Reshaping a nanobody against a Spirochaetales metal-sulfur cluster biosynthetic enzyme

Let's begin with a tyrosine. It sits on a strand of our target, a metal-sulfur cluster biosynthetic enzyme from Spirochaetales, where it forms a patch of rings with a proline and a phenylalanine.

Here is the target: MISKTDILESLKKVIDPEIGINIVDVGLIYRVEPREDAVEVDFTLTSPGCPLADTINQEIIEVIKKDHGVKEVVTNLVWNPPWSMEFLSEDARISLGYPI

And here is our starting nanobody: QVQLVEYGGGSVQAGGYLRLSCVASGSVSRLLMMGWYRQAPGKERELVASITFGGITDYADSVKGRFTISRDNAKNTVYLQMNSLKPEDTAVYYCAAEDISDPDDIYWGQGTQVTVSS

Everything I say about binding, structures and outcomes alike, comes from computation rather than experiment. Numbering runs sequentially along each chain, without an antibody scheme.

At the start, the binder's Phe53, in CDR2, rests on that patch: target Tyr30, Pro81 and Phe87. In CDR1, binder Arg30 hydrogen-bonds to the backbone of target Ile29. In CDR3, Glu98, Pro103 and Asp104 gather where a target helix begins, around Ser3, Lys4, Thr5 and Leu8. Each design makes swaps in the best binder so far, which I call the reference.

1. Leu32Trp with Asp104Phe gives a large predicted loss. In the reference, CDR1's Leu32 grazes target Ile29 and Tyr30, while Asp104 hydrogen-bonds to target Ser3 and Thr5 and the backbone of Lys4 and Thr5. With both aromatics in place, the binder has no reliable pose, and we cannot divide the blame.

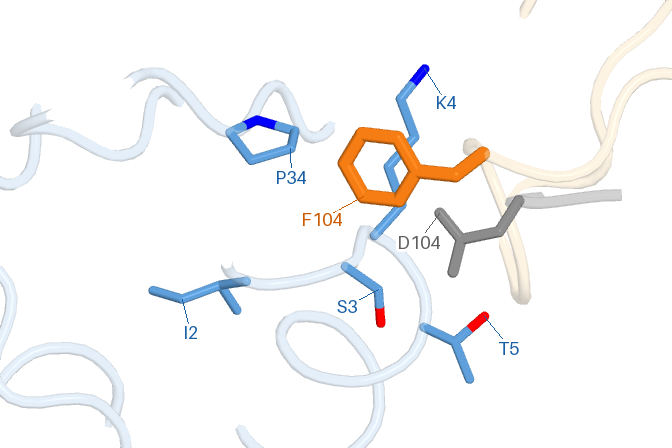
Asp104Phe is laid onto the earlier pose, with the old side chain gray, the new one orange and target residues, including Ser3, Lys4 and Thr5, blue. In every panel, a dashed line is a polar contact in that particular model; only those that persist from model to model count as bonds in the text.

2. Asp104Ala alone also brings a large predicted loss. Alanine has no carboxylate to accept hydrogen bonds, and no convincing complex forms. The first turn of a helix exposes backbone NH groups, so an aspartate there is probably an anchor.

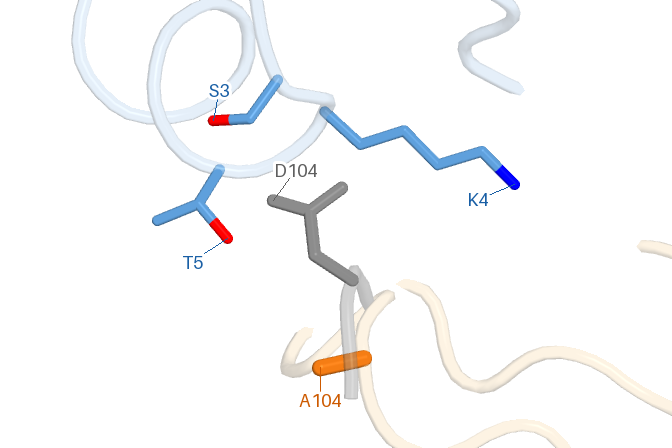
Asp104Ala is shown beside target Ser3, Lys4 and Thr5.

3. Ser29Gln with Thr52Ser yields a predicted gain and becomes the reference. In CDR1, Ser29 has no lasting contact, whereas the longer glutamine just reaches target Ser89. In CDR2, position 52 goes from brushing target Arg31 to lying against it, perhaps because shedding a methyl makes room. Binder Asp104 also settles against target Thr5. Either swap could be responsible.

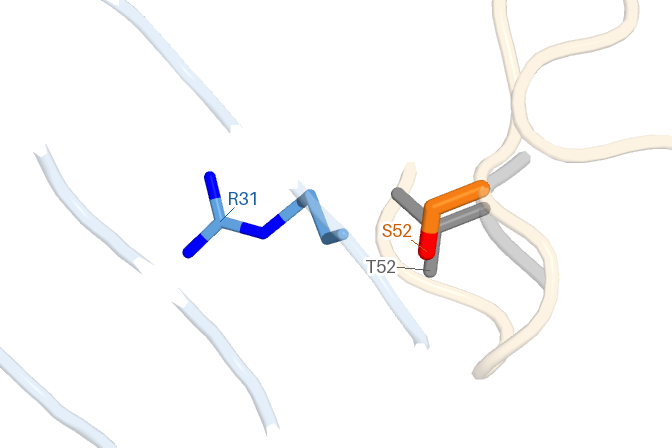
Thr52Ser is shown next to target Arg31.

4. For Gln29Lys with Arg30Tyr, the predicted loss is large. These CDR1 swaps replace a glutamine that skims target Ser89 and an arginine that bonds to the target's Ile29 backbone and leans on its Phe87. The new binder cannot be placed with confidence, so the cause stays open.

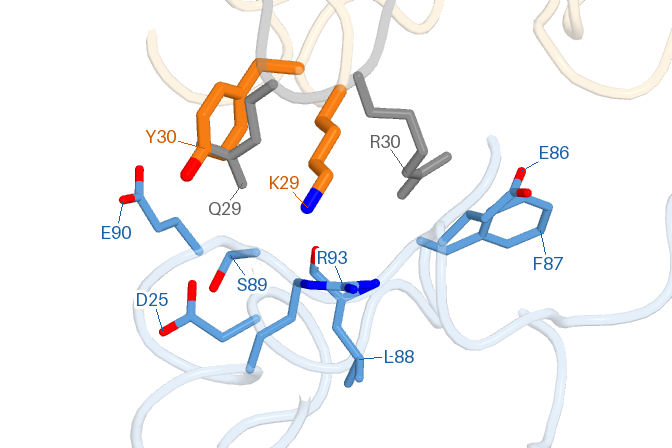
Arg30Tyr and Gln29Lys are laid onto the earlier pose, near target Asp25, Phe87 and Ser89.

5. Ile56Arg produces a predicted gain, and we carry it forward. This CDR2 isoleucine hardly reaches target Arg31 and Asp42; arginine lies along the first and forms a salt bridge with the second. The bridge and added packing apparently outweigh bringing two positive charges together.

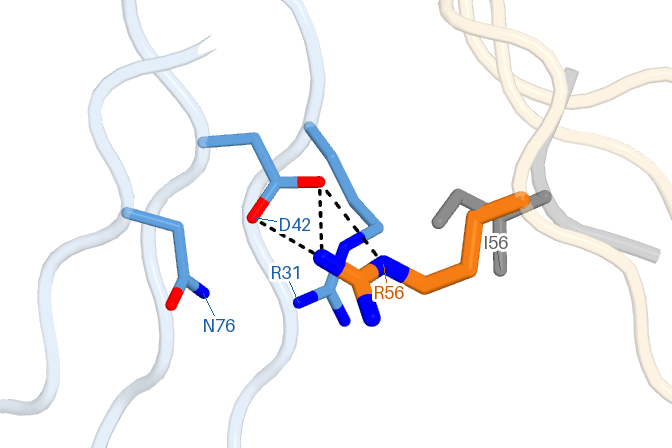
Ile56Arg is shown with target Arg31, Asp42 and Asn76.

6. Arg30Lys with Phe53Pro comes out as a predicted loss. Lysine drops the hydrogen bond to target Ile29, and proline keeps only Pro81 of the three target rings. The binder shifts, gaining CDR1 contacts while CDR3 loses contacts with target Lys4, Thr5 and Val24. Either swap might set off that movement.

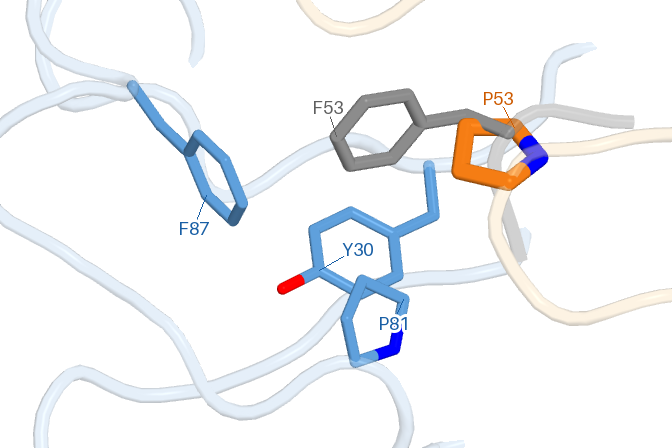
Phe53Pro is shown against target Tyr30, Pro81 and Phe87.

7. Leu32Phe with Arg56Ile leads to a large predicted loss. Position 56 gives up its bridge to target Asp42, and no dependable pose emerges. Yet design 3 holds a pose with Ile56, and differs from this one only at 32. Where leucine lightly touches target Leu8, Ile29 and Tyr30, a rigid ring may not fit.

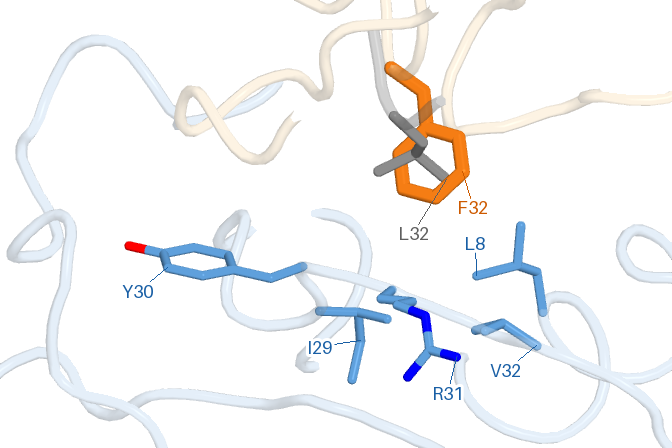
Leu32Phe is shown near target Leu8, Ile29 and Tyr30.

8. Now take Phe53Tyr with Gly54Arg: a large predicted loss. In the reference, Phe53 covers the ring patch and Gly54 skirts target Tyr30, Asn80 and Pro81. A hydroxyl or a long charged chain could crowd this corner, but the new placement is too uncertain to tell.

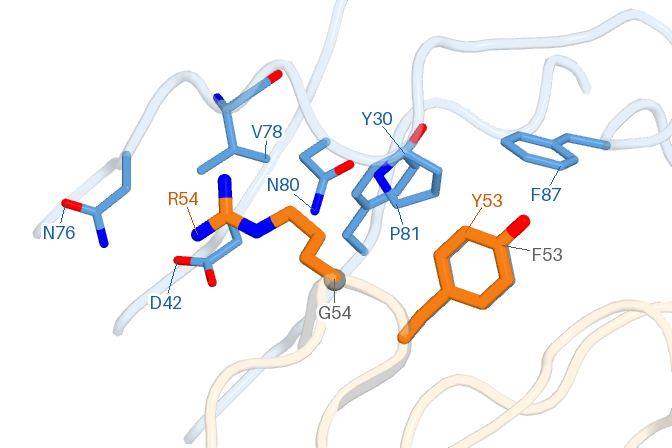
Phe53Tyr and Gly54Arg are laid onto the earlier pose, near target Tyr30, Asn80, Pro81 and Phe87.

9. Pairing Phe53Asn with Pro103Ile also gives a large predicted loss. One swap takes the aromatic ring off the patch; the other replaces the proline nestled against target Lys4, Thr5 and Leu8. No trustworthy pose remains, and either disturbance might be enough.

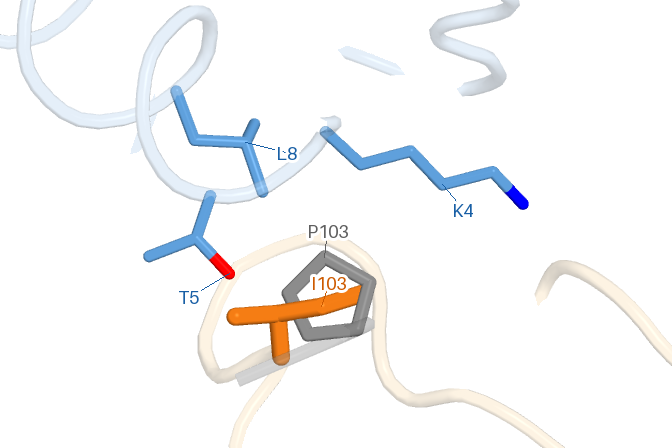
Pro103Ile is shown with target Lys4, Thr5 and Leu8.

10. With Arg56Ile and Pro103Ala, the predicted loss is again large. The bridging arginine is gone and the binder finds no clear position. Since only Ala103 separates this from design 3, the proline seems important in itself, perhaps stiffening CDR3 as well as fitting the target helix.

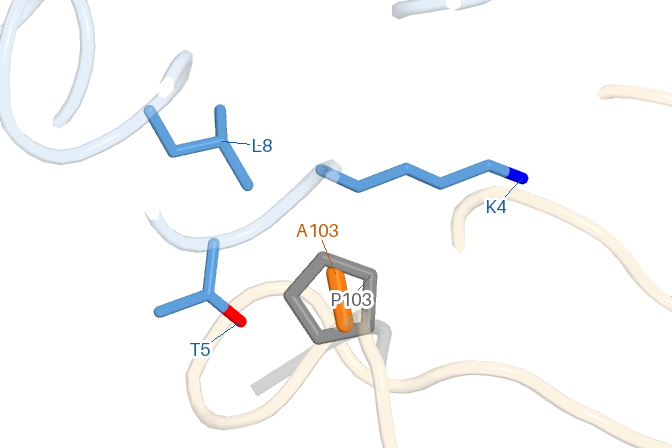
Pro103Ala is shown beside target Lys4, Thr5 and Leu8.

11. Asp104Arg results in a large predicted loss. Arginine still touches target Thr5 and bonds to it through its own backbone, but aspartate's other hydrogen bonds disappear, as does the bond from binder Asp102 to Thr5. The start of this helix seems to want a short, negative acceptor.

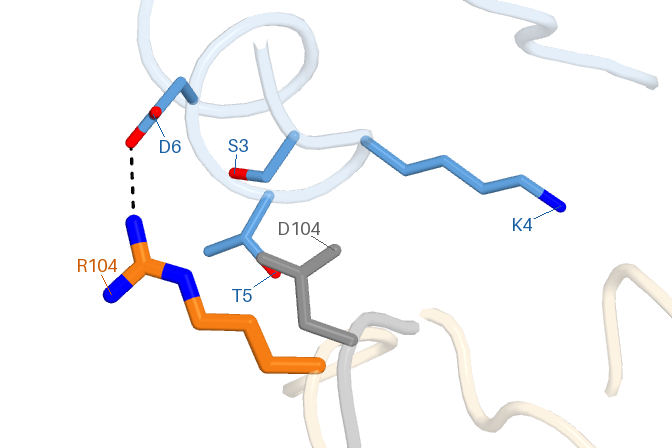
Asp104Arg is shown with target Ser3, Lys4, Thr5 and Asp6.

12. Ile100Met, in CDR3, is a large predicted loss. Both side chains rest on target Val24, so the contacts don't explain it. Isoleucine's stiffer, branched shape may matter.

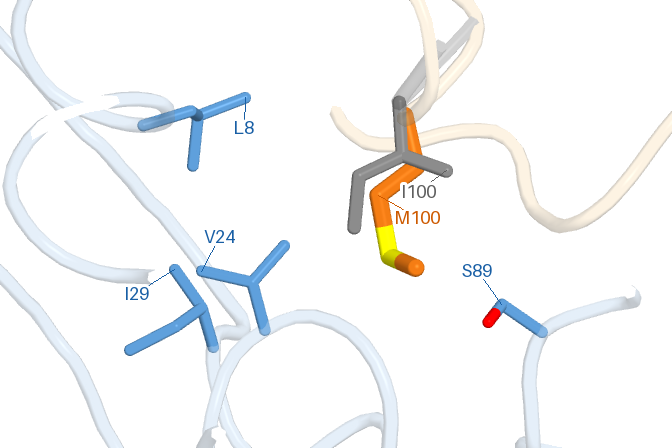
Ile100Met is shown among target Leu8, Val24, Ile29 and Ser89.

13. At the same position, Ile100Lys brings a large predicted loss too. Lysine leaves target Val24 and only grazes Leu8 and Phe87. Although binder Leu32 gains contact with target Tyr30, binder Arg30 and Asp104 lose their bonds to the target backbone. A charge probably suits this greasy spot poorly, though methionine shows that being nonpolar isn't enough.

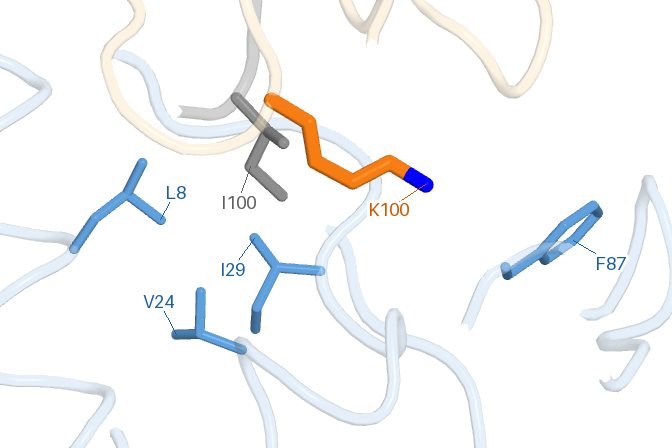
Ile100Lys is shown among target Leu8, Val24, Ile29 and Phe87.

14. Arg30Asn with Gly54Asp delivers a predicted gain, making this the reference. Position 30 trades its bond to target Ile29 for contact with Phe87. Asp54 presses on target Tyr30 and Asp42, offering more surface than glycine despite the neighboring like charge. Meanwhile, binder Gln29 gains hydrogen bonds to the backbone of target Val24, Asp25 and Phe87. The benefit may lie with that unchanged neighbor, and neither swap can take sole credit.

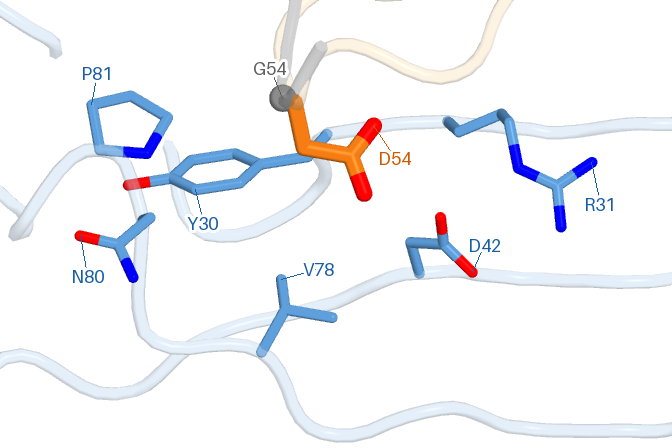
Gly54Asp is shown near target Tyr30, Arg31 and Asp42.

15. From Leu32Val we get a large predicted loss. Leucine now sits against target Tyr30; valine touches both Tyr30 and Pro81, but in a shifted pose. CDR1 moves onto target Glu86, and binder Gln29 loses its bonds to the target backbone. Leucine's length plausibly keeps the loop in register.

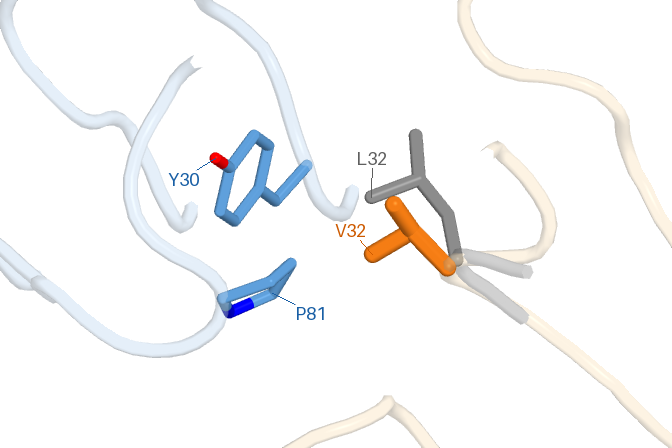
Leu32Val is shown with target Tyr30 and Pro81, the old binder laid onto the new pose.

16. Gln29Leu with Arg56Asn amounts to a large predicted loss. Leucine cannot make glutamine's hydrogen bonds and also leaves target Leu88 and Ser89. Asparagine stays against target Arg31 but has no salt bridge to Asp42. CDR3 loses some contacts with target Lys4 and Thr5 as well. Both swaps may contribute.

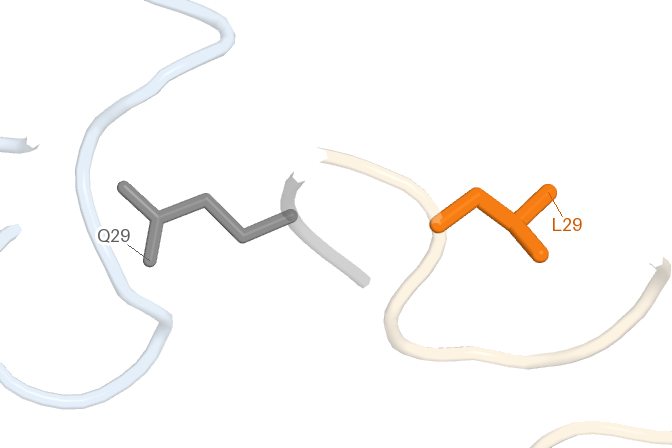
Gln29Leu is shown with the old binder laid onto the new pose and no target residue close enough to draw.

So the best is design 14, a large predicted gain over the start, with a confidently modelled interface. It carries Ser29Gln, Arg30Asn, Thr52Ser, Gly54Asp and Ile56Arg.

Here is its sequence: QVQLVEYGGGSVQAGGYLRLSCVASGSVQNLLMMGWYRQAPGKERELVASISFDGRTDYADSVKGRFTISRDNAKNTVYLQMNSLKPEDTAVYYCAAEDISDPDDIYWGQGTQVTVSS

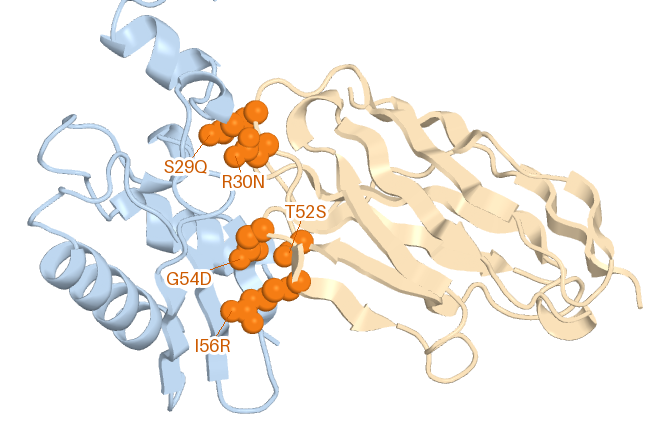
The final complex shows the target in pale blue and the binder in pale orange, with side chains that differ from the start as orange spheres.

What does this target want? In CDR3, the predictions favor aspartate at 104 to meet the start of the target helix, proline at 103 against that helix, and isoleucine at 100 on target Leu8 and Val24. Binder Glu98 forms a salt bridge with target Lys4, and Asp102 bonds to target Thr5, though no swap tests either.

In CDR2, they favor arginine at 56, reaching target Asp42, and keeping phenylalanine at 53 on the ring patch. In CDR1, they favor glutamine at 29 to bond with the target backbone, and leucine at 32 against target Tyr30. Binder Asn30, Ser52 and Asp54 fit this arrangement, but like positions 29 and 53, they are only ever changed in pairs.

The predictions argue against removing the carboxylate at 104, replacing Pro103, putting a long flexible chain at 100, or making 32 shorter or aromatic. And they suggest watching the whole interface, because a swap in one loop can cost contacts in another.